User: The site on the chemoreceptor glutamine deamidase CheD from Bacillus velezensis mixes greasy methionines and phenylalanines with lysines and exposed loop backbone. How can a nanobody satisfy both the oily and the polar parts?

Target: MSRAEAAVVKVGIADVQVARYPDKIRTSGLGSCVGLVLYDKDKQTAGLVHVMLPDSGLSKTAELNRAKYADTAVKMTIDMLLKAGCRKFALKAKLAGGAEMFKFKMTNDLMKIGPRNVAAIKEQLSLYNIPVISEDTGGSSGRTIEFEPKSCMLHIRTVKQGETTI

Starting nanobody: DVQLVESGGGLVQAGGSLRLSCAASGFTSSFAISYWGRQAPGKGREWVSGIIEVSGRTAYASSVKGRFTISRDNAKNTLYLQMNNLKPEDTALYYCAKVDLLGDLEEYWGQGTQVTVSS

Modelled complex:
């Protein structure tokens, strides 16, 4: 019997992937973007989507990258997990990202892409009755996150603030 | 190395107009905000106007809305601020800035261009 080594499934910007135990799933470069994990604990299966923008109305074309926008990415990730054998009622969420930093005091909410991404994702999760178990959002630091489907722990690394697990 | 160079400032009478330019080089991020900020003597920094580069959406501080127009020329990689109906309180050092919305949220800005509005 060969011993399979766990892999790390890497999720690019505006992309979505699914991983099962023993694999882990990771995304980097979460500035104003948000990494959303949806998971079924008992199936040891998770989806991770790297969301860039809050609203698909910002798309210029008929060909829509559904992973890029909060209002399409949540549904897309749910559908992928259902096809992978997850149970809709068992799905839970963890999320991280949504940072911002401006040297000049930003007085216009439209320019606050990070907080808008977080709010839009939470609105979609509420629409689908998916509870948010933990989050690490806002602030001014970029994040790399990695989720382990067996433990359901989300590991978060930031420059300067070190590591945390939620 | 990222460089932002502002130009177009000067002395103008109240009610007049100026157009500021900001030439960018070395910036490679595909996900950014460009904006203008200003700092008047003895005052804090004030955000003036911004544009979300991927969508073209613009926003303005309430103090300049209706008088200032931000725009961008993608071919020249140049940001503009058209300032009309200038008032003495618009007197400030004007900076352009770009924020990389990916990764560690790097922000770049130039040395500024002086705008002086006489009454």
């Amino acid at each position: 019997m060969s011993r399979a080594e766990a892999a790390v499934v890497k999720v690019g910007i505006a992309d979505v992937q699914v991983a099962r135990y023993p694999d882990k799933i990771r995304t980097s470069g979460l500035g104003s973007c948000v990494g959303l994990v949806l998971y079924d604990k008992d199936k040891q299966t998770a989806g991770l989507v790297h969301v860039m923008l809050p609203d698909s109305g910002l798309s210029k074309t008929a060909e829509l990258n559904r992973a890029k926008y909060a209002d399409t990415a949540v549904k897309m990730t749910i559908d992928m997990l259902l096809k992978a054998g997850c149970r809709k009622f068992a799905l839970k969420a963890k999320l991280a990202g949504g940072a911002e930093m401006f040297k000049f005091k930003m007085t216009n909410d439209l320019m606050k892409i990070g907080p808008r991404n977080v709010a839009a994702i939470k609105e979609q999760l509420s629409l689908y009755n998916i509870p948010v178990i933990s989050e690490d959002t806002g602030g001014s630091s970029g994040r790399t996150i990695e989720f382990e489907p067996k433990s359901c722990m989300l590991h978060i690394r930031t420059v300067k603030q070190g590591e945390t697990t939620i | 190395d990222v460089q932002l160079v502002e130009s177009g400032g000067g002395l103008v009478q109240a009610g007049g107009s100026l157009r500021l330019s900001c030439a960018a080089s070395g910036f490679t991020s595909s996900f950014a905000i460009s904006y203008w900020g200003r700092q008047a003597p003895g005052k804090g920094r004030e955000w003036v106007s911004g544009i979300i580069e991927v969508s073209g959406r613009t926003a303005y501080a309430s103090s300049v809305k209706g008088r200032f127009t931000i725009s961008r020329d993608n071919a020249k990689n140049t940001l503009y601020l058209q300032m009309n109906n200038l008032k003495p309180e618009d007197t400030a050092l004007y900076y352009c800035a770009k924020v990389d919305l990916l990764g560690d949220l790097e922000e770049y800005w130039g040395q500024g261009t002086q705008v002086t509005v006489s009454s």

Model: Replacements offer clues, though every structure, gain, loss and neutral result here is a computational estimate rather than a measurement. Each variant is compared with the parent, the best design so far. Numbering is sequential along each chain, not an antibody scheme, and residues belong to the binder unless marked as the target's.

User: What's the binding outcome of methionine in place of Phe31, tryptophan in place of Val54 and isoleucine in place of Leu105?

Model: A predicted reduction, so the parent stays. In CDR1, Phe31 lies against target Cys33, Met52 and Leu53, whereas methionine reaches only target Met52. Trp54 keeps target Leu53, and Ile105 keeps target Gly31 and Ala99. Losing the broad aromatic ring may be the cost, but no replacement is isolated.

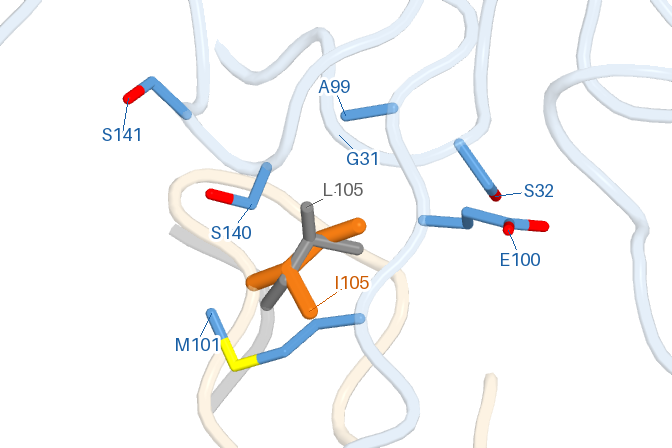
Isoleucine (orange) in place of Leu105 (gray), with target residues including Gly31, Ala99 and Met101 in blue. In every panel, a dashed line is a polar contact in that particular model; some don't hold up in repeat predictions, and the text doesn't count them.

User: What is the expected outcome of aspartate in place of Ile52 and serine in place of Leu105?

Model: Probably greatly diminished binding, and no reliable pose emerges. Ile52 in CDR2 rests on target Met111 and Ile113, where burying a carboxylate could be costly. Serine also removes hydrophobic bulk from CDR3.

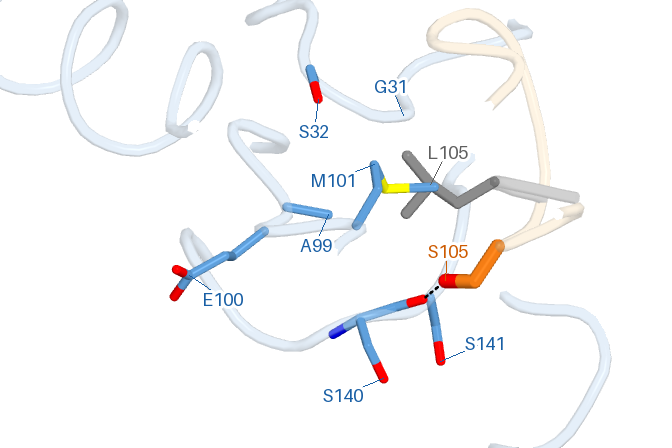
Serine in place of Leu105, near target Gly31, Ala99 and Ser140.

User: Tell me plainly whether threonine in place of Leu101 with glutamine in place of Leu102 helps or harms binding.

Model: It harms predicted binding severely. In the parent's CDR3, Leu101 contacts target Ser32 and shares a backbone hydrogen bond with it, while Leu102 meets target Ile13. The polar pair cannot be placed with confidence, suggesting that this stretch needs hydrophobic character.

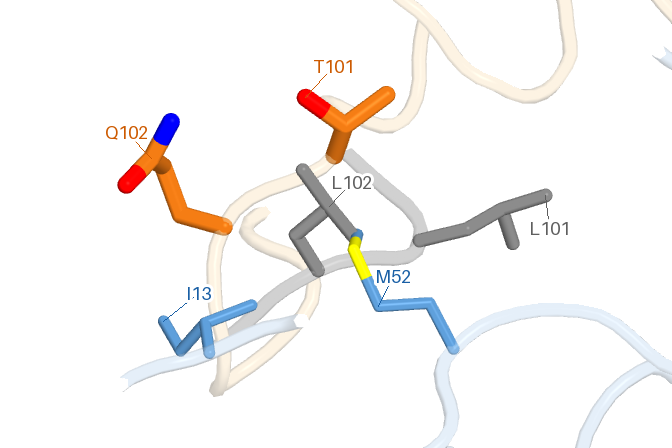
Threonine and glutamine in place of Leu101 and Leu102, with target Ile13 and Met52 and the old binder overlaid on the new pose.

User: Which way does affinity shift with isoleucine in place of Leu102 and histidine in place of Leu105?

Model: Neither direction; predicted affinity is about unchanged, and the parent stays. Ile102 preserves the greasy contact with target Ile13. His105 adds a hydrogen bond to target Ser32, but Leu101 stops packing there, perhaps cancelling the benefit.

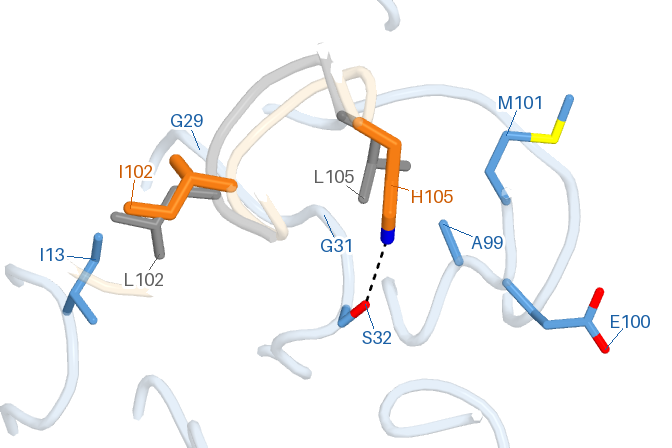
Histidine and isoleucine in place of Leu105 and Leu102, near target Ser32 and Ile13.

User: Is binding lost with glutamate in place of Val54, isoleucine in place of Val99 and asparagine in place of Asp104?

Model: No, it's predicted to be preserved. Glu54 keeps target Leu53 and forms a salt bridge with target Lys68, Ile99 still meets target Phe102, and position 104 remains peripheral. The new charge pair may only repay the cost of shedding water.

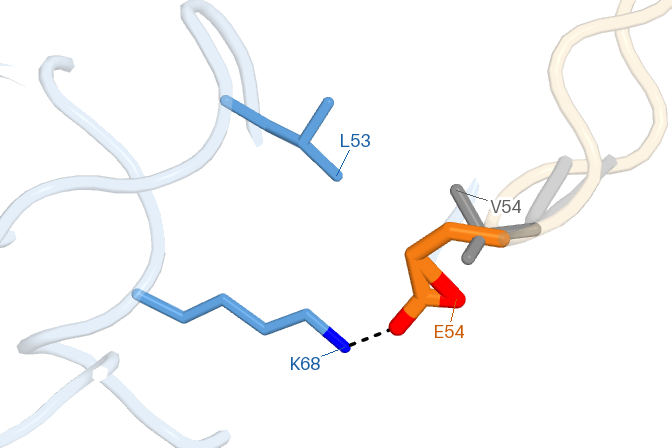
Glutamate in place of Val54, beside target Leu53 and Lys68.

User: What comes of serine in place of Arg57 and asparagine in place of Asp104?

Model: No meaningful shift in modelled binding. Short serine gives up arginine's packing against target Leu58 and Leu110, while Asn104 settles against target Val159. These effects may be small or may offset each other.

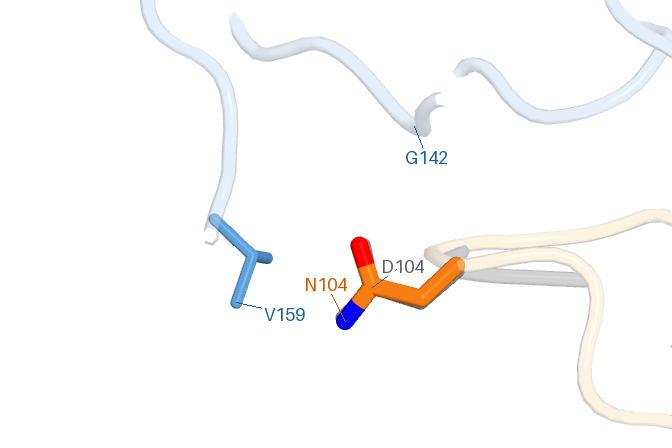
Asparagine in place of Asp104, near target Gly142 and Val159.

User: What is expected from leucine in place of Ile52 and glycine in place of Leu102?

Model: Diminished binding is expected. Leu52 retains target Met111 and Ile113, but Gly102 has no side chain to offer target Ile13, and Gly103 loses its backbone bond to target Gly29. That makes the glycine the likelier cause.

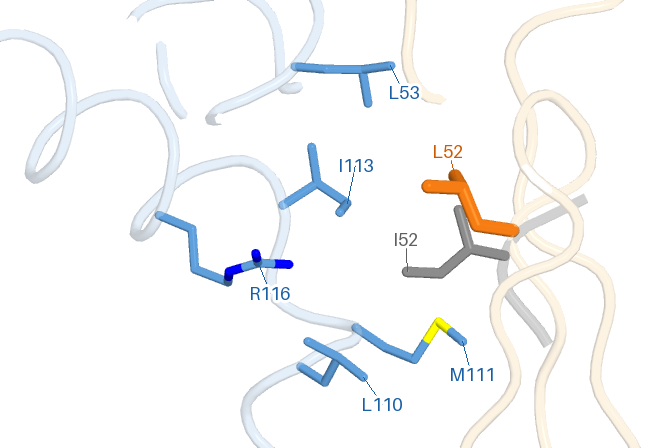
Leucine in place of Ile52, beside target Met111 and Ile113.

User: Does it help or harm to put threonine in place of Arg57, asparagine in place of Asp104 and glycine in place of Leu105?

Model: Neither, really, in the prediction. Thr57 keeps target Leu110 but not Leu58, and Asn104 hydrogen-bonds to the backbone of target Gly142. Gly105 surrenders leucine's contacts with target Gly31, Ala99 and Ser140, which therefore seem dispensable here.

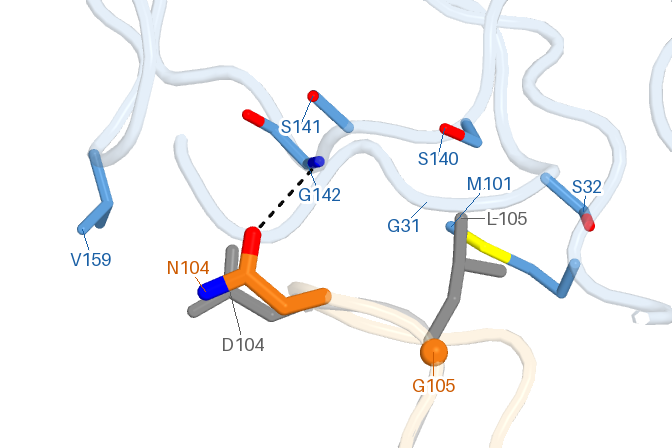
Glycine and asparagine in place of Leu105 and Asp104, near target Gly31, Ser140 and Gly142.

User: Predict how affinity moves with aspartate in place of Val54 and alanine in place of Ser55.

Model: Upward; predicted affinity rises slightly, and this variant becomes the parent. Asp54 trades contact with target Leu53 for a salt bridge to target Lys68, and Ala55 stays against target Leu58, a plausible partner for a methyl group. Gly103 switches its backbone bond from target Gly29 to Gly142. Either replacement could be responsible.

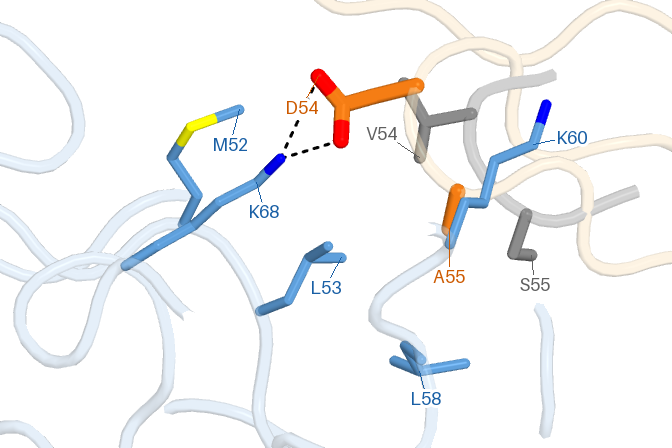
Aspartate and alanine in place of Val54 and Ser55, near target Lys68 and Leu58.

User: Is binding lost with isoleucine in place of Gly56 and lysine in place of Glu107?

Model: Yes, predicted binding declines sharply, leaving no dependable pose. Gly56 only grazes target Lys60, and Glu107 target Lys103 and Phe104. The new lysine might repel target Lys103, or isoleucine might strain the CDR2 turn.

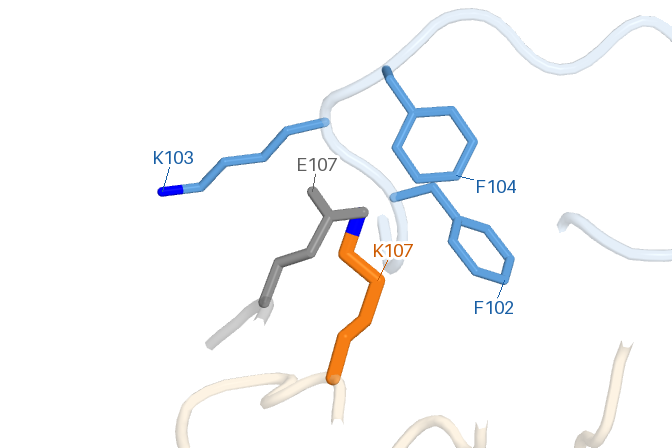
Lysine in place of Glu107, near target Phe102, Lys103 and Phe104.

User: What's the outcome of tyrosine in place of Gly50 and methionine in place of Thr58?

Model: A large predicted reduction. Tyr50 presses on target Met111, which glycine hardly reaches, while Ile33 and Ile52 lose their hold on it. Met58 makes no lasting contact. The ring may crowd an already fitted surface.

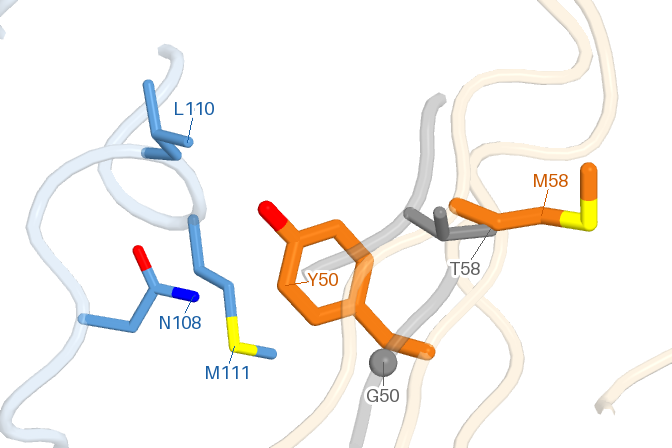
Tyrosine and methionine in place of Gly50 and Thr58, near target Asn108, Leu110 and Met111.

User: What should I expect from leucine in place of Asp54 and serine in place of Leu105?

Model: Probably unchanged binding, as modelled. Leu54 exchanges the salt bridge for packing against target Met52. Ser105 leaves target Ala99 and Glu100 for Met101 and a hydrogen bond to the target's Ser140 backbone. This tolerance points to Asp52 as the trouble in the earlier Ser105 variant.

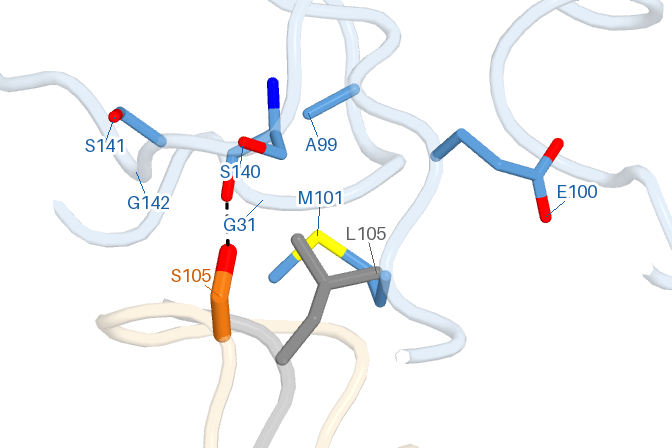
Serine in place of Leu105, near target Met101 and Ser140.

User: Do tyrosine in place of Ile52 and histidines in place of Leu102 and Gly103 help or harm?

Model: They harm predicted binding greatly, and no convincing complex forms. The parent uses these positions to reach target Met111, Ile113, Ile13 and the Gly142 backbone. The rings may simply not fit, though their effects cannot be separated.

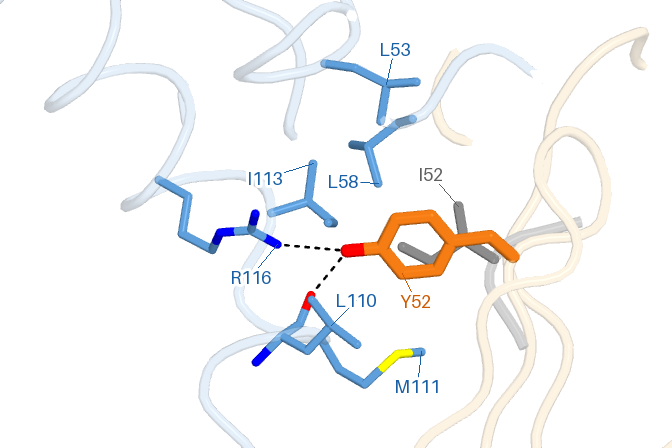
Tyrosine in place of Ile52, near target Met111 and Ile113.

User: Predict the affinity shift for leucine in place of Ile51 and tryptophan in place of Thr58.

Model: Neither direction; computed affinity holds about level. Both CDR2 positions only skim target Met111 before and after, which may explain the tolerance. Room for tryptophan at 58 also implicates Tyr50, rather than Met58, in that earlier loss.

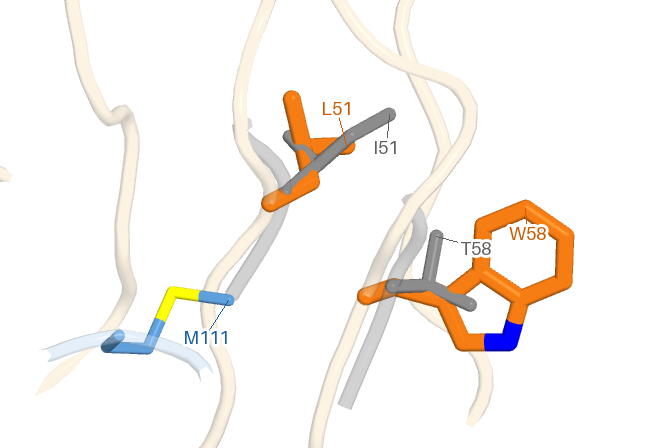
Tryptophan and leucine in place of Thr58 and Ile51, near target Met111.

User: Is binding lost with glutamate in place of Tyr35 and valine in place of Leu105?

Model: Probably yes, though the predicted decline is uncertain. Glu35 still touches target Phe104 and gains a salt bridge to target Lys103. Val105 adds a backbone bond to target Ser140, while Gly103 loses its own to target Gly142. A carboxylate may suit the neighboring phenylalanine less than a ring does.

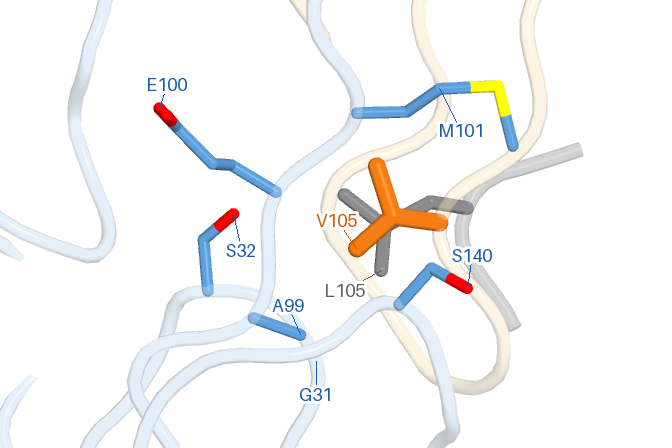
Valine in place of Leu105, near target Ala99, Glu100 and Ser140.

User: What's the binding outcome of tyrosine in place of Arg57 and glycine in place of Leu105?

Model: No meaningful predicted shift. Tyr57 extends from target Leu58 onto Leu110 and Met111, while Gly105 lets go of target Ala99 and Glu100. Both positions appear permissive, and the parent stays.

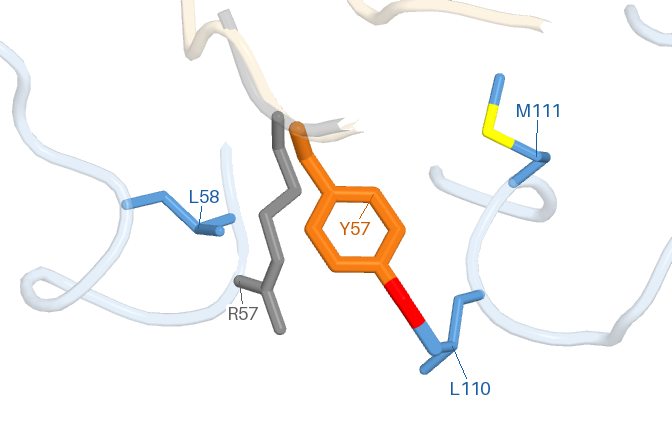
Tyrosine in place of Arg57, beside target Leu58, Leu110 and Met111.

User: What is the expected outcome of leucine in place of Ile52 and threonine in place of Arg57?

Model: Improved binding is expected, and this becomes the parent. Leu52 keeps target Ile113 but releases Met111, and Thr57 merely brushes target Leu58, so local contacts don't explain the gain. Elsewhere Tyr35 and Val99 pick up target Phe102, and Ala59 meets target Asn108, suggesting that the binder seats itself better.

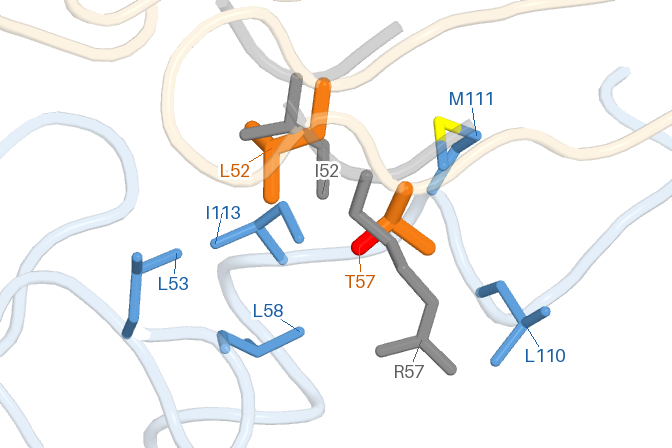
Leucine and threonine in place of Ile52 and Arg57, near target Ile113 and Leu58.

User: Does it help or harm to put leucine in place of Val99, asparagine in place of Asp104 and glycine in place of Leu105?

Model: It helps predicted binding, and all three carry forward. Leu99 spans target Met101 and Phe102, where valine reaches only the latter. Asn104 keeps the bond to target Gly142, and Gly105 sheds packing against target Gly31, Ala99 and Glu100. Asn104 and Gly105 appear together in an earlier neutral variant, which hints at Leu99, but that parent differs.

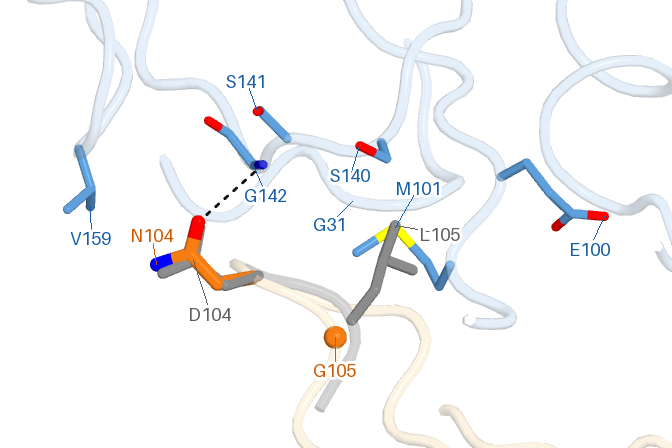
Glycine and asparagine in place of Leu105 and Asp104, near target Met101 and Gly142.

User: Which design is best overall?

Model: That last variant, which carries Leu52, Asp54, Ala55, Thr57, Leu99, Asn104 and Gly105. It is predicted to bind far better than the start, with a confidently modelled interface.

Its sequence: DVQLVESGGGLVQAGGSLRLSCAASGFTSSFAISYWGRQAPGKGREWVSGILEDAGTTAYASSVKGRFTISRDNAKNTLYLQMNNLKPEDTALYYCAKLDLLGNGEEYWGQGTQVTVSS

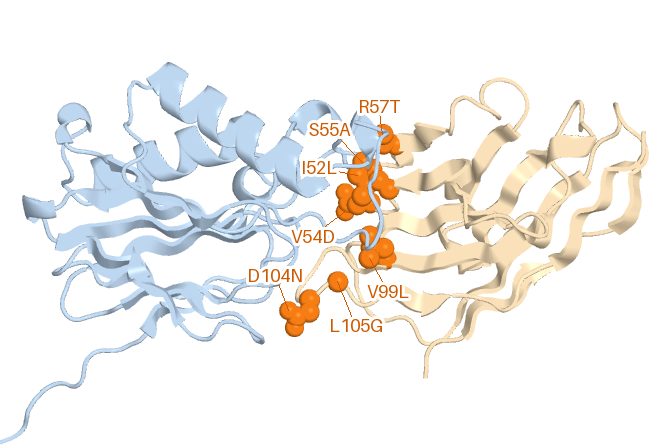
The final complex, with the target pale blue, the binder pale orange and side chains that differ from the start as orange spheres.

User: So what does this target want from a binder?

Model: The predictions favor a fitted hydrophobic face. Aromatic Phe31 covers target Cys33, Met52 and Leu53, while Ile33, Tyr35, framework Trp47 and Leu99 gather around target Met101, Phe102, Phe104 and Met111. In CDR3, they favor leucine at 101, leucine or isoleucine at 102 against target Ile13, and hydrogen bonds from Leu101, Gly103 and Asn104 to the backbone of target Ser32, Gly29 and Gly142.

CDR2 fares best with glycine at 50, an aliphatic residue at 52, and aspartate and alanine at 54 and 55, although the salt bridge to target Lys68 looks optional. Positions 57 and 105 accept varied side chains.

Judging from combined replacements, the things to avoid are bulk at 50, a charge or ring at 52, polar or missing side chains at 102, and isoleucine at 56 together with lysine at 107.